Notebook: a nanobody against 7,8-dihydroneopterin aldolase from Chromatiales

The target was 7,8-dihydroneopterin aldolase, an enzyme of folate biosynthesis, from Chromatiales; the chain used may be one domain of it. Every structure and every verdict on binding below came from computation, and nothing was measured at the bench.

Target sequence: MTDADQPLAPPLPTTLPTDRILVQGLEFETIIGILPAERETPQPLRVDLVLEVESFRRAVISEHIDQTVDYAAVSRRVMEIAREGRFQLVETLAERCCQALLAEFPVRRVTMRALKPHALAEAAGVGVEITREVATGEGA

The binder was a nanobody of 114 residues, numbered straight along the chain shown rather than by an antibody scheme.

Starting design: DVQLQESGGGLVQAGGSLRLSCAASGSTSSIYTMGWWRQAPGKEREFVARIDSSGTTYLADSVKGRFTISIDSAENTLALQMNRLKPEDTAVYYCFATNPDVYWGQGTQVTVSS

Predicted complex (target, then binder):
């Protein structure tokens, strides 16, 4: 019997419980950027992810790892997407990663920050942060 | 671009089986992952299963042991074998493919009567 009615789009309550998986400081070299040197030479990209999931409750009650999202698999997918895409814009890289993660993993919302830590000498990093989520009650 | 077409949905009694298919056409050589999501009326969409280009699969806990995902030897055709169906499996099932662009099918209805 499933009485859970998570229907079309009530506003999120201010106290809505959300459980999140974090990947902080994922750093790897990749081709990213529009400058001639950037097209030929890999540079570091630092990625932070926040993955909103339905709930950890069953994993906590059962102590079973299979009740949660595998953050190592998520991290590998991000690095694979970046490596294959050789993107010009960090915006494009971030968008493609978020859409792939939302499609491939049981997550409801992805926040991704992607920074080039060496692209501007005066800054610790420059880049983007985006948030994407599955649509409620509507098809893609 | 990739186009996806689902088929195989329908009405089945609880405990029964259905096999869904998803045919991919277009620029399919670049696909990394294919899989299924489902959505029941008034509910959030739910991940069901995926298979990547190496053949590695992942299934949601709610369907593990009952559903099997595979790619047909005829290439570009994804299958979801659904056994021991429950009324809770009633939903529209959507095929997806990624590269890292995401492509979706139009959906096929599965209804499991008790």
């Amino acid at each position: 019997m499933t009485d859970a009615d998570q229907p079309l789009a009530p506003p999120l309550p201010t106290t809505l419980p959300t459980d999140r998986i974090l990947v902080q400081g994922l750093e790897f070299e990749t081709i990213i950027g529009i400058l001639p040197a950037e097209r030929e030479t890999p540079q570091p990209l630092r990625v932070d992810l926040v993955l909103e999931v339905e709930s950890f409750r069953r994993a906590v009650i059962s102590e079973h790892i299979d009740q949660t999202v595998d953050y190592a698999a998520v991290s590998r997918r991000v690095m694979e997407i970046a490596r294959e895409g050789r993107f010009q814009l960090v915006e494009t890289l971030a968008e493609r990663c978020c859409q792939a993660l939302l499609a491939e993993f049981p997550v409801r919302r992805v926040t991704m920050r992607a920074l080039k830590p060496h692209a501007l000498a005066e800054a610790a990093g420059v880049g983007v942060e985006i948030t994407r989520e599955v649509a409620t009650g509507e098809g893609a | 671009d990739v186009q996806l077409q689902e088929s195989g949905g329908g009405l089945v009694q609880a405990g029964g089986s259905l096999r869904l298919s998803c045919a991919a056409s277009g620029s399919t050589s670049s696909i990394y992952t294919m899989g299924w999501w489902r959505q029941a009326p008034g509910k959030e969409r739910e991940f069901v299963a995926r298979i990547d280009s190496s053949g590695t699969t992942y299934l949601a806990d709610s369907v593990k042991g009952r559903f099997t995902i595979s790619i047909d030897s005829a290439e570009n055709t994804l299958a979801l074998q659904m056994n021991r169906l429950k009324p809770e499996d009633t939903a529209v099932y959507y095929c997806f493919a990624t590269n890292p662009d995401v492509y979706w099918g139009q959906g096929t209805q599965v209804t499991v009567s008790s």

How this design sat on the enzyme was unclear. The model could not place it with any confidence, so no contact could be assigned to its side chains. Its three binding loops held Y32 and T33 (CDR1), R50, T56 and Y58 (CDR2), and F96, T98, N99, P100, D101 and V102 (CDR3). This was the first parent, the design against which each new candidate was compared.

The first candidate carried F96K, which put a long, positively charged side chain in place of an aromatic one near the start of CDR3. What F96 touched in the parent was unknown. The candidate was a poorer predicted binder, and the parent stayed. K96 had no reliable placement either; loss of the aromatic surface may have hurt, but no contacts were there to confirm it.

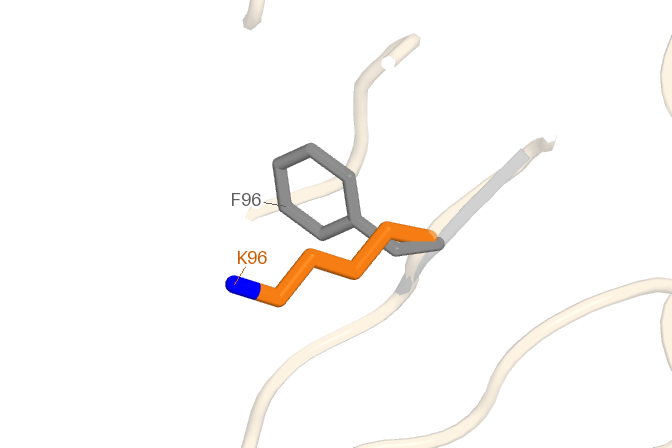
Close-up of F96K, with the old side chain in gray, the new one in orange and the target in blue; no target residue is close enough to be drawn. In every panel, a dashed line is a polar contact in that particular model; the text follows the consensus of the predictions, so the two can differ.

Next came Y58N/P100Q/V102L. The first substitution, in CDR2, replaced an aromatic ring with a small amide; the other two, in CDR3, exchanged proline for a flexible polar chain and lengthened a nonpolar one. The parent's contacts at all three were undefined. Predicted affinity decreased, so the parent was kept. The new pose was no clearer, and the three effects could not be separated.

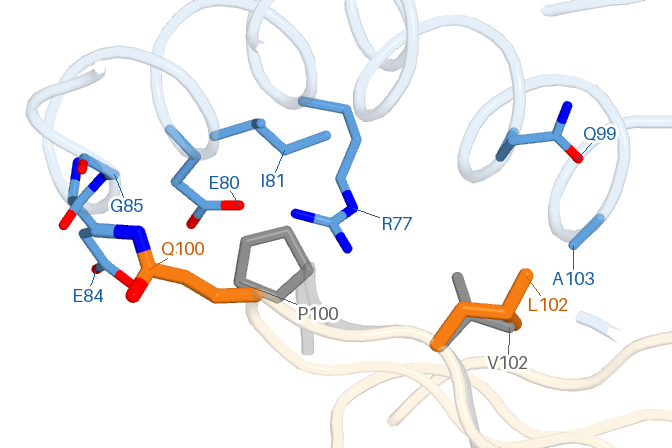
Close-up of P100Q and V102L, with target residues R77, E80, I81, E84, G85, Q99 and A103.

Another triple, T56S/P100F/V102P, trimmed a methyl group in CDR2, set a bulky aromatic at 100 and moved proline to 102. Again the old residues had no dependable contacts to describe. By the model this candidate was less likely to bind, and the parent remained. Proline at 102 may have stiffened the loop unhelpfully, but the uncertain pose left that a guess.

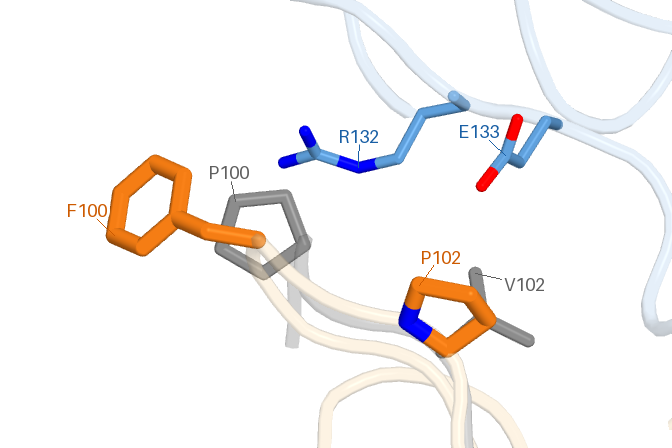
Close-up of P100F and V102P, with target residues R132 and E133.

Y32S/F96P removed two aromatic rings, one from CDR1 and one from CDR3, leaving a small polar residue and a rigid one. Neither ring had a known partner in the parent. The result was a poorer predicted binder, and it was not carried forward. With no trustworthy contacts before or after, the pair could not show which change mattered.

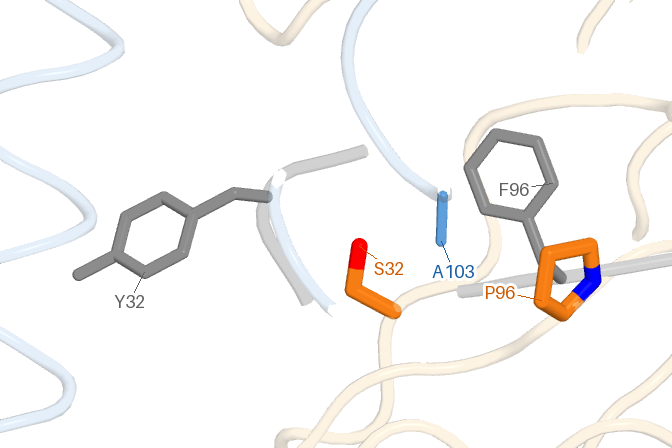
Close-up of Y32S and F96P, with target residue A103.

Y32K/T98S/V102A followed: a positive charge in CDR1, and two slightly smaller side chains in CDR3. The parent's contacts at these positions were still unknown. Predicted affinity fell, and the parent stood. The new side chains could not be placed reliably, so the contacts offered no explanation.

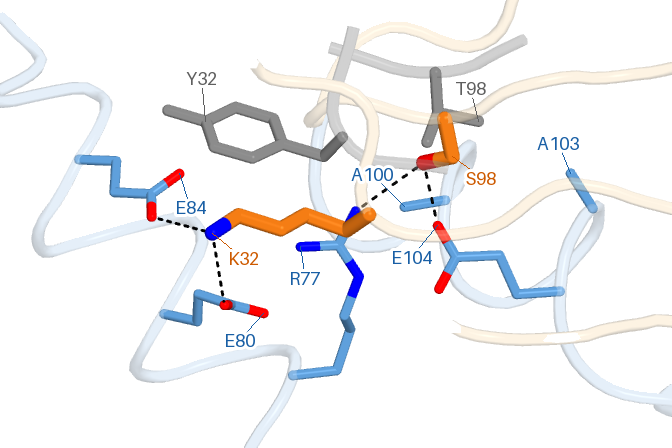
Close-up of T98S and Y32K, with target residues R77, E80, E84, A100, A103 and E104.

T33V/T56D changed a polar CDR1 residue to a nonpolar one of similar size and gave CDR2 a negative charge. What either threonine had touched was undefined. This candidate was a better predicted binder and became the new parent. It also had a pose that could be read: V33 rested against the target's E104, while D56 had no steady contact. The nonpolar surface of V33 may have helped, though the pair was never split to test this.

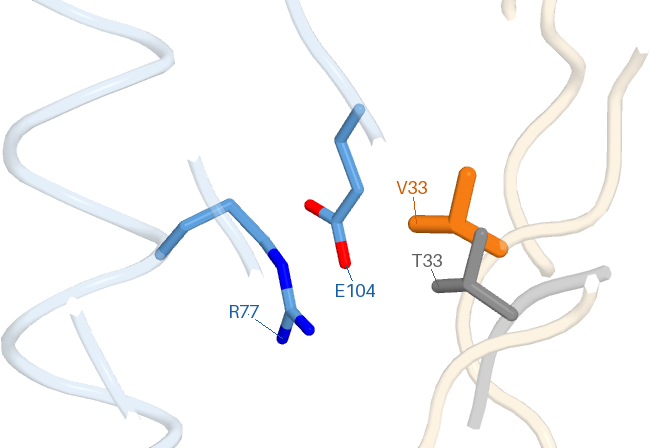
Close-up of T33V, with target residues R77 and E104.

With a readable parent, old contacts could now be described. V33D/R50Q/F96M altered three residues around E104. V33 lay against it; R50, in CDR2, hydrogen-bonded to the backbone of E104 and covered E104 and F105; F96 sat against A103 and E104. The candidate was a far poorer predicted binder, and the parent was retained. No dependable pose survived. An acid at 33 would probably be repelled by E104, and glutamine lacks arginine's charge, but the shares of the three substitutions stayed unknown.

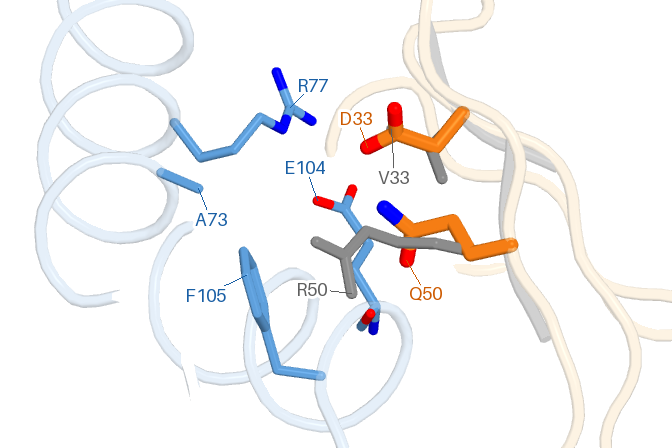
Close-up of R50Q and V33D, with target residues A73, R77, E104 and F105.

V33L/F96G/T98N worked on the same patch. V33 and F96 had the contacts just described, and T98 hydrogen-bonded to E104 and lay against it. Predicted affinity decreased sharply, so the parent did not change. The placement was lost again. Glycine at 96 has no side chain to cover A103 and E104, a likely part of the loss, although the other two changes may have contributed.

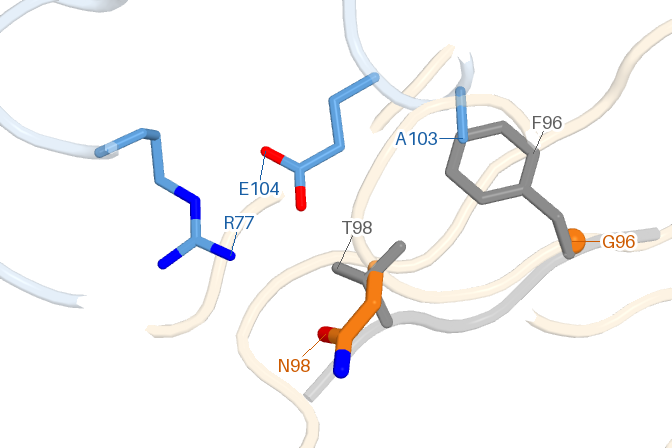
Close-up of T98N and F96G, with target residues R77, A103 and E104.

T98D was tried alone, so any effect belonged to it. In the parent, T98 had its hydrogen bond to E104, and D101, further along CDR3, formed a salt bridge with the target's R96. By the model the candidate was much less likely to bind, and the parent held. D98 had no reliable pose. A plausible reason is repulsion between the new acid and E104, in a loop that already carried the acid D101.

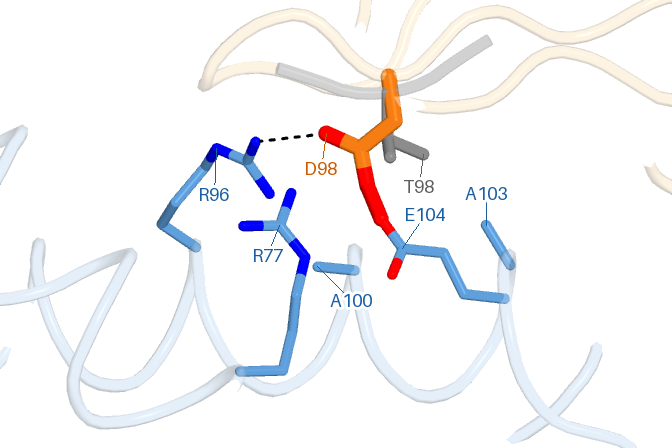
Close-up of T98D, with target residues R77, R96, A100, A103 and E104.

Y32S was also tested by itself. The parent's tyrosine hydrogen-bonded to the target's E84 and lay against it, and the substitution gave up that bulk for a small hydroxyl side chain. The candidate was a far better predicted binder and became the parent. S32 hydrogen-bonded to R77 instead. Elsewhere, Y58 lost a hydrogen bond to the backbone of D66, and D61 no longer rested on Q67. The smaller residue may have relieved crowding, but the listed contacts do not account for so large a gain.

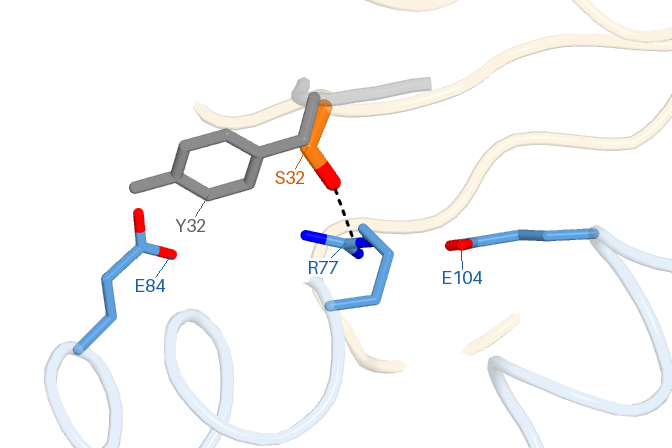
Close-up of Y32S, with target residues R77, E84 and E104.

T98D/P100N/D101G then rearranged the tip of CDR3. T98 still bonded to E104, P100 lay against I81 and R96, and D101 held its salt bridge to R96. The outcome was a better predicted binder, and these three substitutions passed into the parent. D98 now formed salt bridges with both R77 and R96, despite lying close to the like-charged E104. N100 had only slight contact with E84 and R96, and G101 only slight contact with R96. R45 came to rest on V134, D61 on Q67 and W104 on A103, while V102 left Q99. Moving the acid from 101 to 98, where it could meet two arginines, is the likeliest gain, though the three changes arrived together.

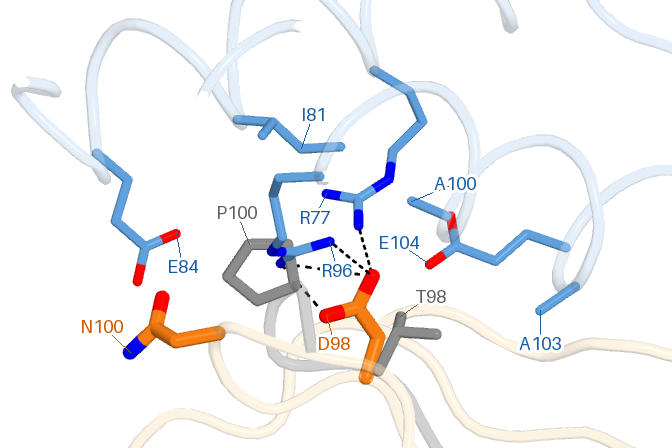
Close-up of T98D and P100N, with target residues R77, I81, E84, R96, A100, A103 and E104.

D98E/N100F/V102I kept the charge at 98 but lengthened its side chain, and added bulk at 100 and 102. In the parent, D98 bridged R77 and R96, N100 made its slight contacts, and V102 sat against A103. Predicted affinity dropped steeply, and the parent was unchanged. None of the new residues could be placed with confidence. The added size may have been too much for this loop, with no way to say at which position.

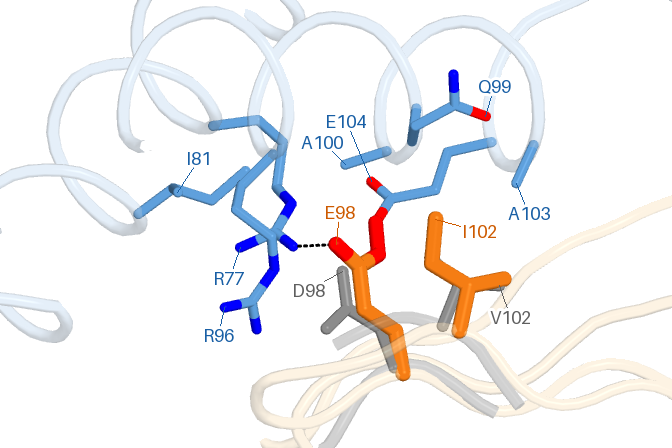
Close-up of D98E and V102I, with target residues R77, I81, R96, Q99, A100, A103 and E104.

R50F/G101Q put an aromatic ring where R50 had bonded to the backbone of E104 and covered E104 and F105, and a longer polar chain where G101 had just grazed R96. This was a far poorer predicted binder, and the parent stayed in place. The pose became unreliable. Phenylalanine can offer neither arginine's charge nor its hydrogen bonds, a probable cost, although G101Q may have added to it.

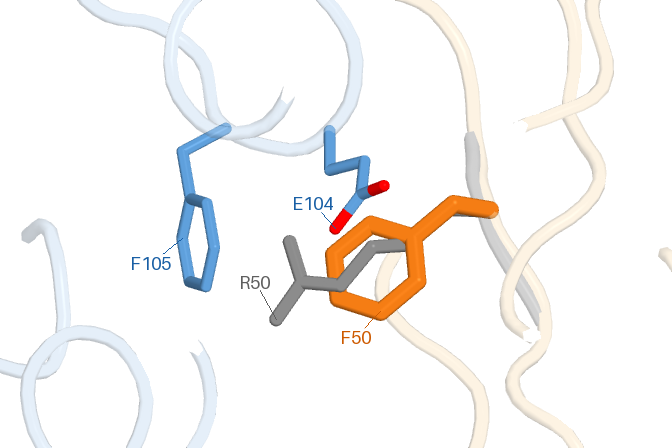
Close-up of R50F, with target residues E104 and F105.

D98N/G101D took the charge from 98 and returned an acid to 101. The parent had D98 bridging R77 and R96, and G101 near R96 with little contact. The model rated the candidate much less likely to bind, and the parent was kept. Neither new residue had a dependable placement. Asparagine is uncharged and cannot form those salt bridges, which probably mattered, but the two substitutions were not tested apart.

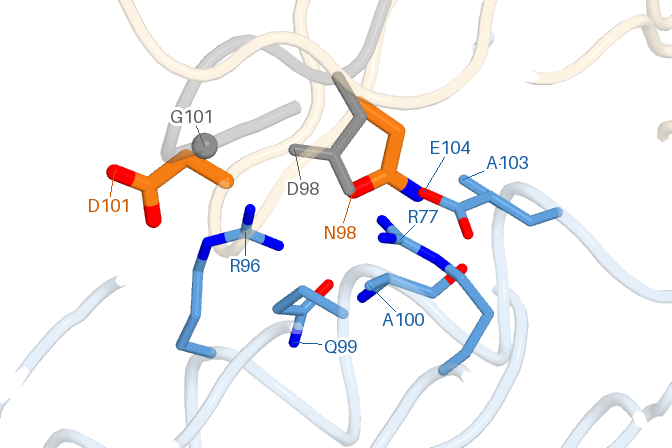
Close-up of D98N and G101D, with target residues R77, R96, Q99, A100, A103 and E104.

R50Y/Y58F/D98P changed three contact residues: R50 on E104 and F105, Y58 against P106, and D98 with its two arginines. Predicted affinity decreased greatly, and the parent was not replaced. The confident pose disappeared. Two charged side chains had gone at once, a likely cause, while the effect of removing the hydroxyl at 58 could not be singled out.

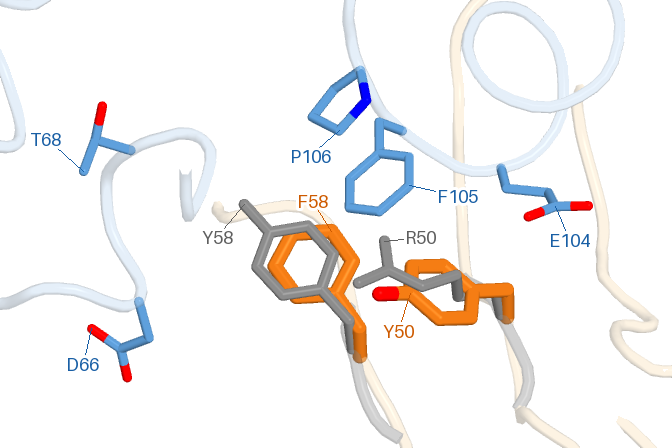
Close-up of R50Y and Y58F, with target residues D66, T68, E104, F105 and P106.

The best design overall was therefore the parent formed by T98D/P100N/D101G, which also carried Y32S, T33V and T56D. It was a far better predicted binder than the starting design, with moderate confidence in its modelled interface.

Final design: DVQLQESGGGLVQAGGSLRLSCAASGSTSSISVMGWWRQAPGKEREFVARIDSSGDTYLADSVKGRFTISIDSAENTLALQMNRLKPEDTAVYYCFADNNGVYWGQGTQVTVSS

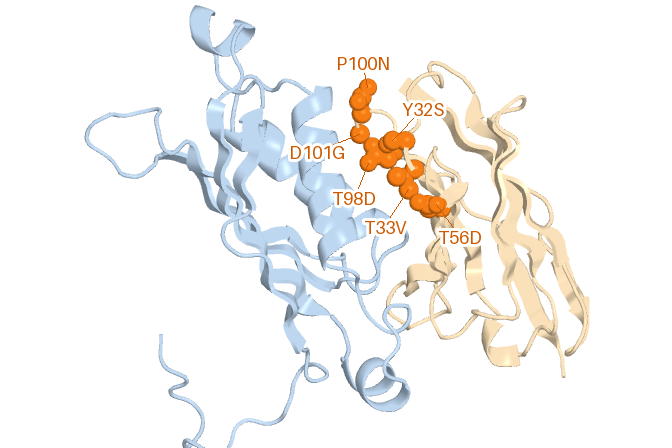
The whole final complex, with the target in pale blue, the binder in pale orange and the side chains that differ from the start as orange spheres.

What the predictions favor is a binder built around the target's A103, E104 and F105, with R77 and R96 alongside. Position 50 wants arginine: glutamine, phenylalanine and tyrosine all accompanied large losses, though always with other changes. Position 96 favors phenylalanine against A103 and E104; lysine alone was worse in the starting design, and proline, methionine and glycine fared no better in combinations. Position 33 suits valine, with aspartate and leucine both appearing in failed groups.

Position 32 favors a small polar serine over tyrosine, the clearest single gain, but only once the pose was established. Position 98 favors aspartate facing R77 and R96, yet only in the right setting: alone, before the changes at 32, 100 and 101, it was harmful. Glutamate, asparagine and proline there all came with large losses. Small residues at 100 and 101 accompanied the better loop, and valine at 102 outlasted leucine, proline, alanine and isoleucine, none tested alone.

Outside those loop positions, Y58 covers P106, W37 and W104 lie on A103, F47 spans E104 to P106, and D61 and K64 pair with R58 and D66. Of these only Y58 was varied, so the others are modelled contacts rather than tested needs. The main things to avoid are acids near E104 without arginines to balance them, loss of the charge at 50, and extra bulk in CDR3.